Target, a bacterial 4a-hydroxytetrahydrobiopterin dehydratase: MPQIPGWNIIEVDGIEQLTCSFAFKDYLSALNFVNQVANLAEEEDHHPEILLEWGKVTVSWWSHKIKGLHKNDLIAAAKTDSLFSE

Starting binder, a nanobody (VHH): QVQLQESGGGLVQPGGSLRLSCAASGSISGVAIAGWYRQAPGKQREPVAISRGGGITNYAEPVKGRFTISRDNAQNKVYLQMNSLKPEDTAVYYCWLLFFDTGDDSWGQGTQVTVSS

Co-folded model of the target and the binder:
């Protein structure tokens, strides 16, 4: 899997995750994006960590079953990007 | 599987410009991520320019402001416009595409860019 600028690979407790932060004009715009990502997660039965802050959402994907990164996490990241509208 | 072929490389003087083209054998409408990567002699392949969903683009720091990635879905091509070229840009440039529906990715075979006086 090649490096994808914008989606950083971080390690949390020995598990690699794909993470990206998205900026918004206010808290409610950010919350709306959180809800869109949550709906995606339910449709795919694949769930990320989502951090909501004022004007900012951080989304982190990894595959729980393998405790690491899989191609499905890259696809989830790409689908997350498609939800973002600026 | 979609096949990719890069073109537009060559020898150019410092300060010059080149436009790289990545021709796909099939539709690129389903492309989730399009990217240009490069590999200089003795180095690992590194990202240069990425086009993501939602209109998001990312560039490696050394090429910001000089390189532009773009897509033409009608012609099934991805481009890299390279301006203000420097000797440090000398490398083989590869196009990479990731597809939504299949989860498949494809690499081109590469095109040589040489920036020299």
């Amino acid at each position: 899997m090649p490096q994808i600028p914008g989606w950083n690979i971080i390690e949390v407790d020995g598990i690699e995750q794909l993470t990206c932060s998205f900026a918004f004009k206010d808290y409610l715009s950010a919350l709306n994006f959180v809800n869109q990502v949550a709906n995606l997660a339910e449709e795919e039965d694949h769930h990320p960590e989502i951090l909501l802050e004022w004007g900012k959402v951080t989304v982190s994907w990894w595959s729980h079953k393998i405790k690491g990164l899989h191609k499905n996490d890259l696809i989830a990241a790409a689908k997350t990007d498609s939800l973002f509208s600026e | 599987q979609v096949q990719l072929q890069e073109s537009g490389g060559g020898l150019v003087q410092p300060g010059g410009s080149l436009r790289l083209s990545c021709a796909a054998s099939g539709s690129i409408s389903g492309v989730a991520i399009a990217g240009w990567y490069r590999q200089a002699p003795g180095k690992q392949r590194e990202p240069v320019a990425i086009s993501r969903g939602g209109g998001i683009t990312n560039y490696a720091e050394p090429v910001k402001g000089r390189f532009t990635i773009s897509r033409d879905n009608a012609q099934n091509k991805v481009y890299l416009q390279m301006n203000s070229l420097k000797p440090e840009d000398t490398a083989v440039y590869y196009c990479w595409l990731l597809f939504f529906d299949t989860g498949d990715d494809s690499w081109g075979q590469g095109t040589q860019v040489t920036v020299s006086s």

The site on the target combined an N-terminal loop, P2 to W7, with a helical surface running from K71 to S85. Residues are numbered sequentially along each chain, without an antibody numbering scheme. At the start, the binder's framework residues Y37, P47 and W107 lay against the loop, while I33 in CDR1 and W96 in CDR3 spanned loop and helix. Binder R52 in CDR2 formed a salt bridge with target D81, and binder L98 and F100 in CDR3 rested on the helix.

All structures and binding changes here were computed, reflecting how a structure prediction model judged each interface, and none was measured. Each variant was built on and compared with the best design so far, called the reference.

## Variant 1: I33F

I33F was predicted to boost binding greatly. The isoleucine had packed against target I4 and A78, and phenylalanine kept both while also reaching W7 and A77. The larger ring probably filled the hydrophobic space between loop and helix more completely. Elsewhere, binder I50 gained target I4, while binder W96 and L98 lost target L74 and I75, respectively. This variant became the reference.

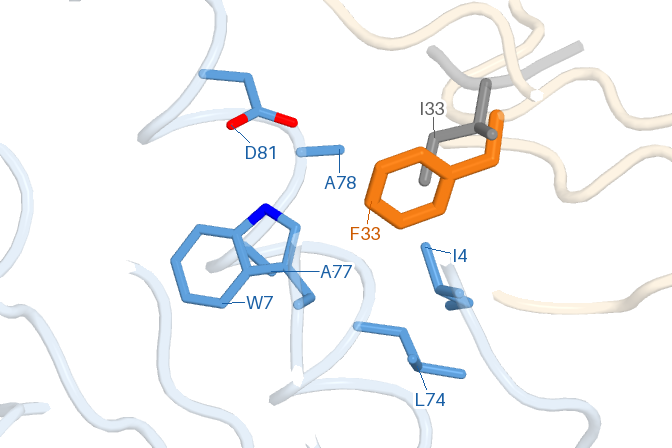
I33F among target I4, W7, L74, A77, A78 and D81, with the old side chain in gray, the new one in orange and target residues in blue. Only one of the repeated predictions is pictured each time, with dashes for its possible hydrogen bonds; the text goes by what most predictions agree on, which may be fewer bonds.

## Variant 2: A32T/L98G/D104P

A32T/L98G/D104P was predicted to be strongly deleterious. In the reference, binder A32 grazed target A78, L98 packed against target L74, and D104 formed a salt bridge with target K71. The variant could not be placed reliably, so its contacts are unknown. Removing the leucine side chain may have left a gap against the helix, but the three effects could not be separated.

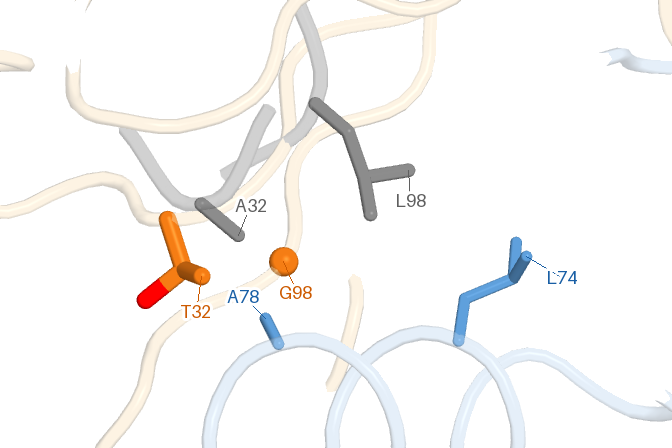
A32T and L98G with target L74 and A78.

## Variant 3: N58H

N58H was predicted to impair binding. Both side chains lay against target P5, but the surroundings changed: binder R52 gained a hydrogen bond to the P5 backbone and contact with target W7, while binder F33 lost W7. The bulkier histidine may have disturbed the neighboring packing, and it was not kept.

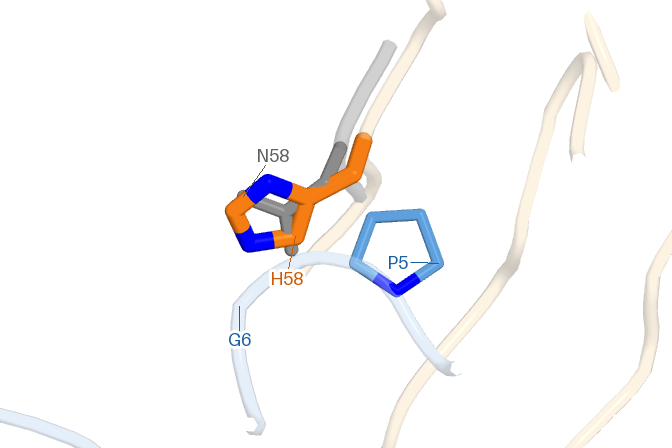
N58H beside target P5 and G6.

## Variant 4: G30D/D104P

The pair G30D/D104P was predicted to be beneficial. Binder position 30 had no consistent target contact before or after. Proline at 104 gave up the salt bridge and only brushed target K71, but that lysine now hydrogen-bonded to the backbone of binder G103 and packed against binder L98. Binder F33 also gained target L74.

Proline restricts the backbone and may have held CDR3 in a suitable shape, although a contribution from G30D cannot be excluded. Both mutations were carried forward.

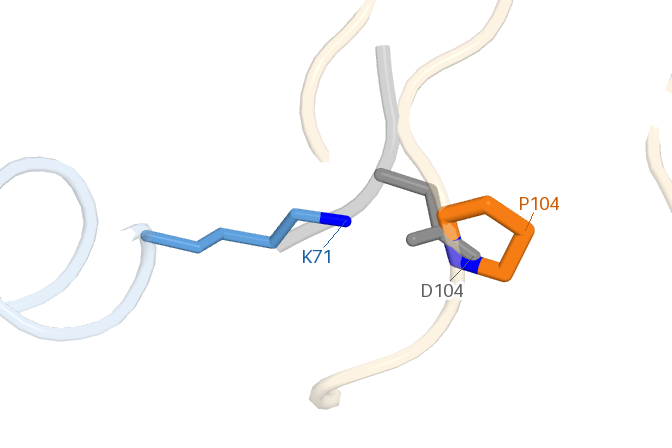
D104P next to target K71.

## Variant 5: F99I

F99I was predicted to diminish binding and was set aside. Phenylalanine and isoleucine each made only marginal contact with target I75, so the contacts do not explain the loss.

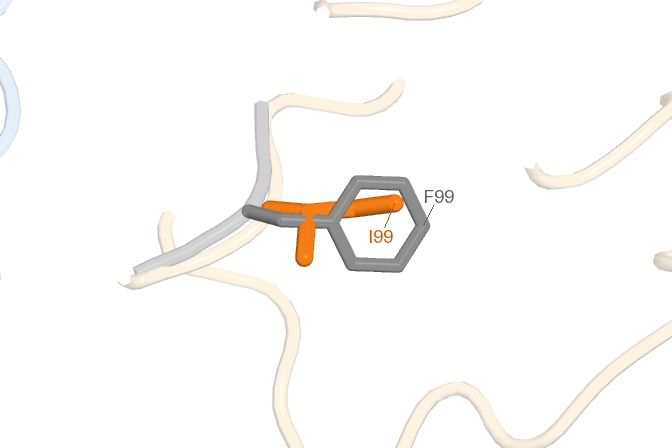
F99I, with no target residue near enough to be drawn.

## Variant 6: G53K/F100W

G53K/F100W was predicted to impair binding severely, and the model gave no dependable arrangement of the complex. Binder G53 had sat at the edge of contact with target A78, D81 and S82, while binder F100 covered target A78 and K79. Both mutations added bulk facing the helix, and either could have crowded it.

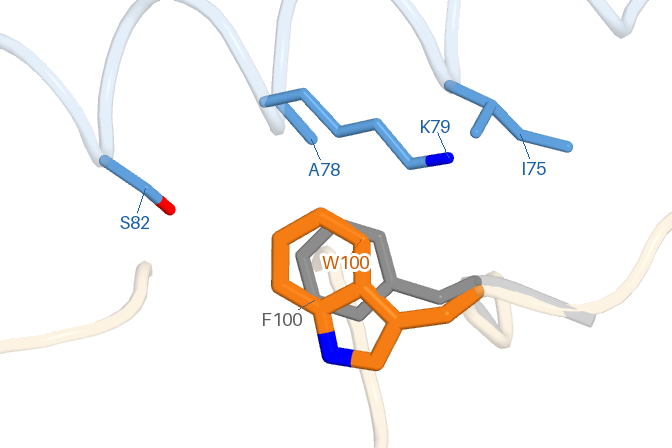
F100W with target I75, A78, K79 and S82.

## Variant 7: N58S

N58S was predicted to be neutral. Serine preserved the contact with target P5, suggesting that a small side chain sufficed here. The backbone of binder G54 gained a hydrogen bond to target S82, a reminder that an added bond need not improve a prediction. The reference was unchanged.

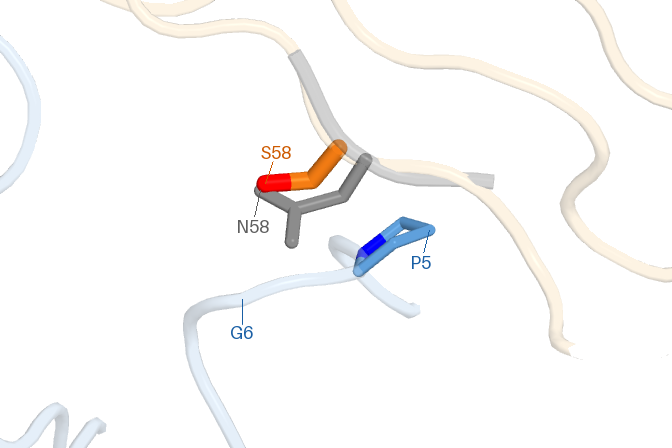
N58S beside target P5 and G6.

## Variant 8: T102D

With T102D, predicted binding stayed about the same. The threonine had no persistent target contact, and aspartate merely skimmed target K71. Opposite charges came near each other without forming a salt bridge, and the mutation was not retained.

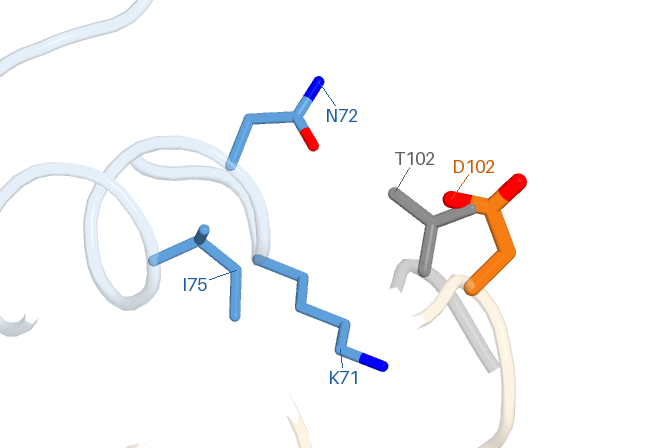
T102D with target K71, N72 and I75.

## Variant 9: N58S/G103E

N58S/G103E was predicted to be neutral, leaving the reference in place. Serine again lay against target P5, and the bond from binder G54 to target S82 reappeared. Glutamate at 103 kept glycine's hydrogen bond to target K71. Because that bond used the binder's backbone, it could survive a change of side chain.

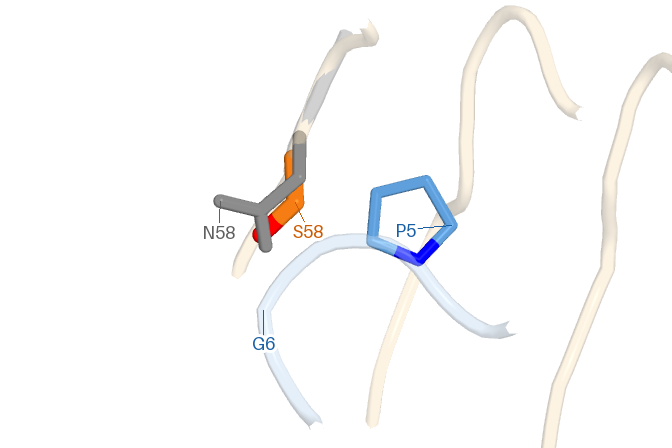
The N58S mutation of this pair, with target P5 and G6.

## Variant 10: I50Y/G53R

A large loss of binding was predicted for I50Y/G53R. Binder I50 had packed against target I4 and P5, and G53 had lain just off the helix, but the variant had no trustworthy placement. Tyrosine may have been too large beside the loop, or arginine too large beside the helix. The latter would agree with the earlier variant containing G53K, though neither isolated position 53.

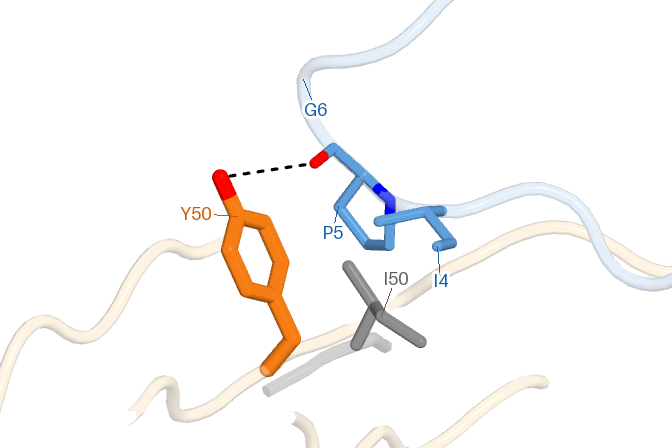
I50Y with target I4, P5 and G6.

## Variant 11: R52N/I56E/G103F

R52N/I56E/G103F was predicted to diminish binding sharply. Binder R52 had packed against target G6, W7 and D81 and paired with the charge of D81, whereas asparagine scarcely reached that aspartate. Glutamate at 56 lost the isoleucine's contact with D81 and may have been repelled by it.

Binder F103 packed against target K71 in place of the backbone hydrogen bond, and binder D105 formed a salt bridge to that lysine. Meanwhile, binder F33, L98 and W107 lost target A77, K71 and P2, respectively. Disruption around D81 is a plausible cause, but the changes were widespread.

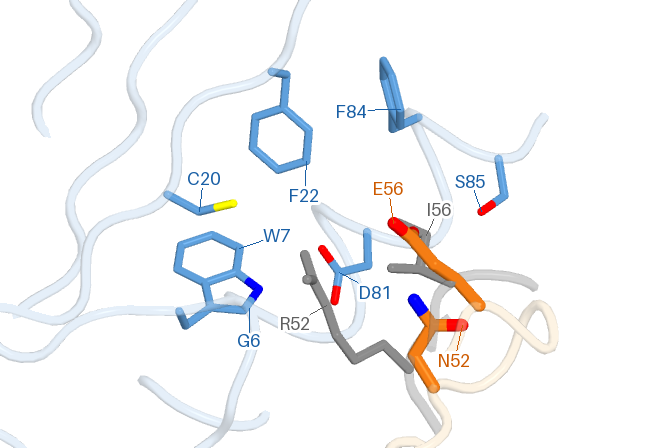
R52N and I56E with target G6, W7, D81, F84 and S85 among the residues drawn.

## Variant 12: I56E/N58L/F100V

I56E/N58L/F100V was predicted to be highly deleterious, and its binding geometry was uncertain. The original residues had contacted target D81, P5 and the A78/K79 patch, respectively. An acid near D81 could have been unfavorable, and valine may have been too short to replace the ring on the helix. No single mutation could be blamed.

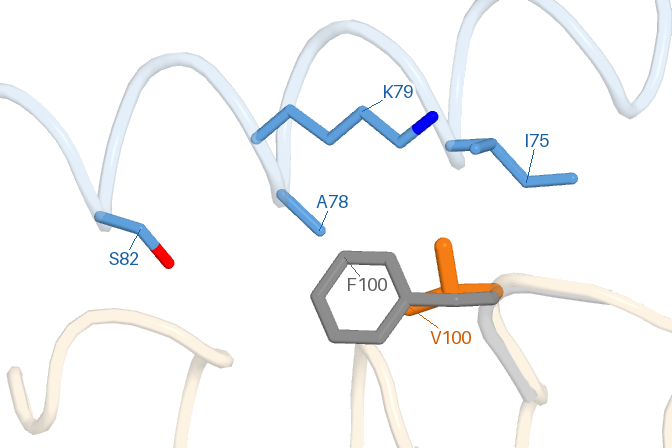
F100V with target I75, A78, K79 and S82, the variant superimposed on the earlier design's pose.

## Variant 13: R52Y

R52Y alone was predicted to impair binding greatly. No reliable complex emerged to show where the tyrosine would sit. Arginine had offered a long, flexible chain against target G6 and W7, ending in a positive charge for target D81. A neutral ring cannot form that salt bridge, so the loss probably reflected charge, shape or both.

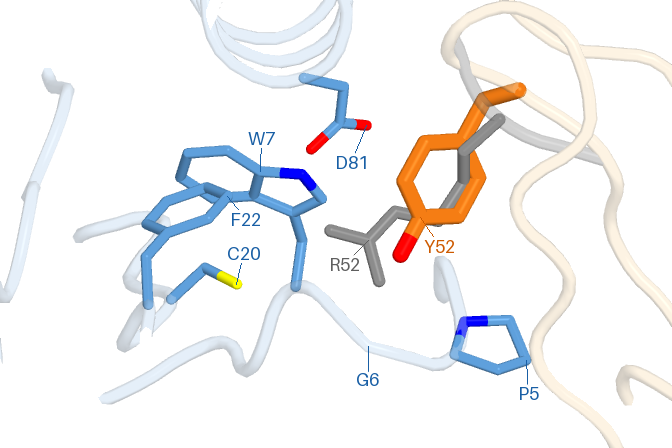
R52Y overlaid on the earlier design's pose, near target P5, G6, W7 and D81.

## Variant 14: F33Y/R52F/F100L

For F33Y/R52F/F100L, the prediction was strongly deleterious, with no well-defined placement on the target. The mutations removed the charge that paired with target D81 and the ring that covered target A78 and K79. They also added a hydroxyl to the ring nestled among target I4, W7, L74, A77 and A78. Given the R52Y result, losing arginine might have been enough, so this variant says little about the other two changes.

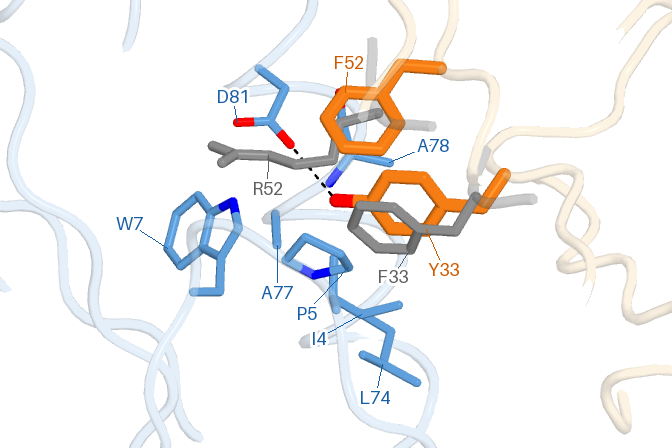
F33Y and R52F with target I4, P5, W7, L74, A77, A78 and D81.

## Variant 15: R52Q/N58H/F100L

R52Q/N58H/F100L was predicted to diminish binding by a wide margin. Glutamine made only glancing contact with target A78 and D81, without a salt bridge. Histidine stayed on target P5, and leucine kept target K79 but lost A78. Binder F33 and I50 lost target A77 and I4, while binder I56 and W96 gained target S85 and L74. The result again fit a need for arginine at 52, although N58H had also been unfavorable by itself.

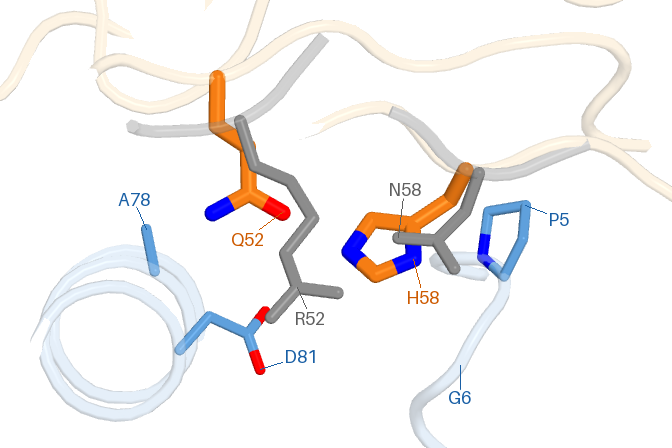
R52Q and N58H with target P5, G6, A78 and D81, the old binder superimposed on the new pose.

## Variant 16: F33I/P104D

F33I/P104D, which restored two starting residues, was predicted to be strongly deleterious. Isoleucine retained only target A78 from the phenylalanine's broad patch. Aspartate recovered its salt bridge with target K71, but binder L98 lost that lysine and binder I50 lost target I4. A new hydrogen bond from binder R52 to the target P5 backbone and contact between binder W96 and target L74 did not compensate. Together with variant 1, this suggested that filling the space at position 33 mattered more than the restored charge pair.

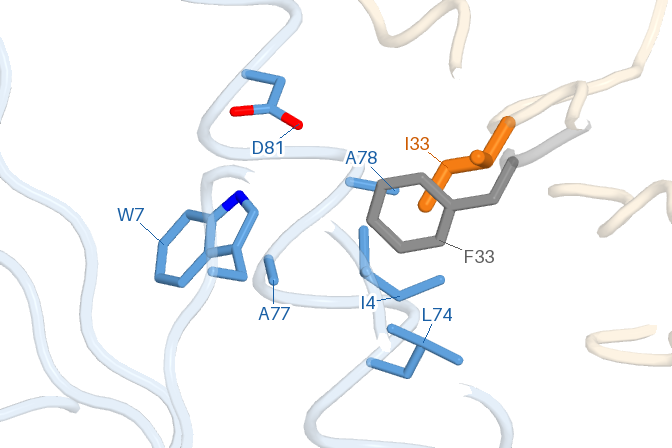
F33I among target I4, W7, L74, A77, A78 and D81.

## Variant 17: I50M/G53N/G54T

I50M/G53N/G54T was predicted to impair binding severely. Methionine maintained contact with target I4 and P5, asparagine hydrogen-bonded to target S82, and threonine packed against target D81 and S85, where the glycines had hardly touched the helix. Binder W96 also gained target L74. However, binder R52 and I56 both lost their packing against D81. The added side chains may have made their contacts at the expense of more valuable ones.

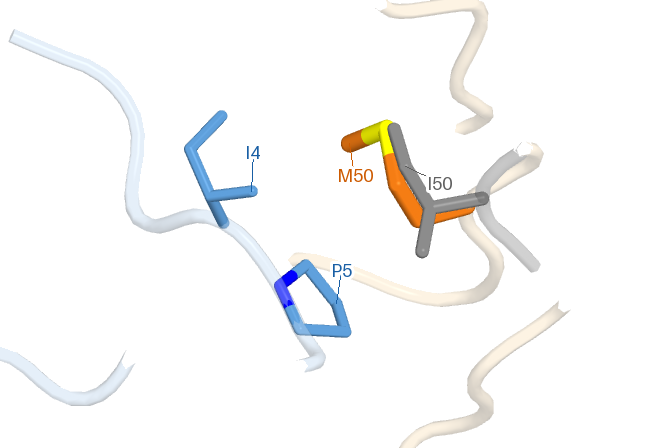
I50M beside target I4 and P5.

## Variant 18: G103R

G103R was predicted to be neutral and was not adopted. The backbone hydrogen bond to target K71 persisted, as it had with glutamate. Since either charge was tolerated at binder position 103, those side chains probably contributed little to the interface.

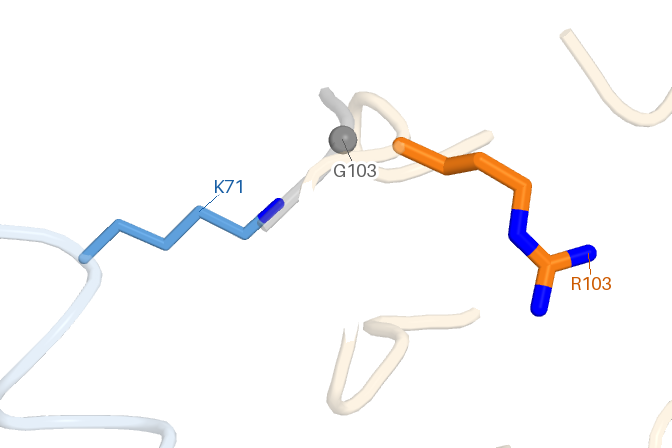
G103R next to target K71.

## Variant 19: N58S/F99W/F100Y

N58S/F99W/F100Y was predicted to improve binding. Serine remained against target P5, tryptophan lightly touched target K71 as well as I75, and tyrosine preserved the packing on target A78 and K79. The backbone of binder G54 gained hydrogen bonds to target S82 and S85.

N58S alone had been neutral, so the gain probably involved one or both aromatic changes, perhaps in combination with the serine. All three mutations entered the reference.

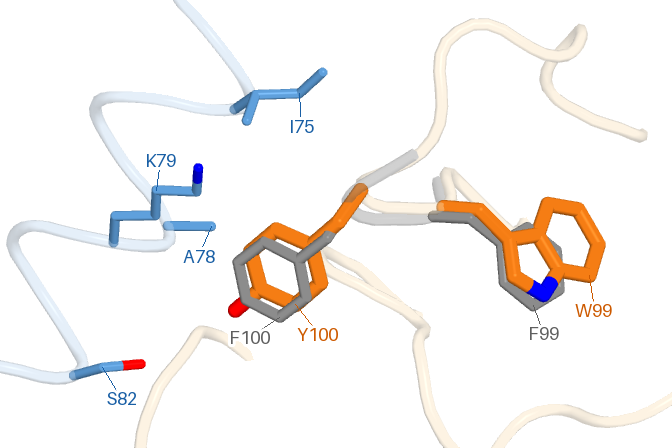
F100Y and F99W with target I75, A78, K79 and S82.

## The resulting design

Variant 19 was the best design overall. It carried G30D/I33F/N58S/F99W/F100Y/D104P, had a confidently modelled interface, and was predicted to bind far better than the starting nanobody.

Its sequence: QVQLQESGGGLVQPGGSLRLSCAASGSISDVAFAGWYRQAPGKQREPVAISRGGGITSYAEPVKGRFTISRDNAQNKVYLQMNSLKPEDTAVYYCWLLWYDTGPDSWGQGTQVTVSS

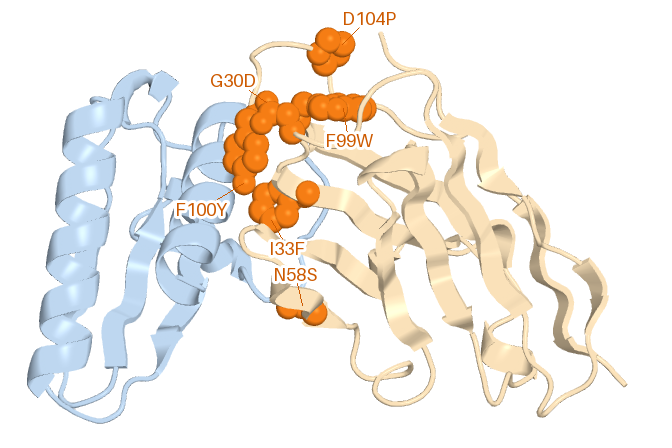
The whole final complex, with the target in pale blue, the binder in pale orange and side chains that differ from the start as orange spheres.

The predictions favored a binder that engaged the target's N-terminal loop and helix together. The clearest preferences, each supported by a single mutation, were phenylalanine at binder position 33, filling the space by target I4, L74, A77 and A78, and arginine at 52, pairing with target D81. Around them, binder Y37, P47, I50, W96 and W107 covered the loop, while I56 and L98 supplied hydrophobic contact with the helix, though none of these was tested alone.

In CDR3, the favored designs had aromatic residues at 99 and 100 and proline at 104, with the final design holding target K71 through the backbones of binder D101 and G103. Binder positions 102 and 103 tolerated charged side chains, and 58 suited asparagine or serine better than histidine.

The predictions argued against replacing binder R52 or reducing the ring at 33 or 99 to isoleucine. More tentatively, because the evidence came from combined mutations, they disfavored bulky replacements for glycine at 53, an acid at 56 near target D81, and smaller side chains at 98 or 100.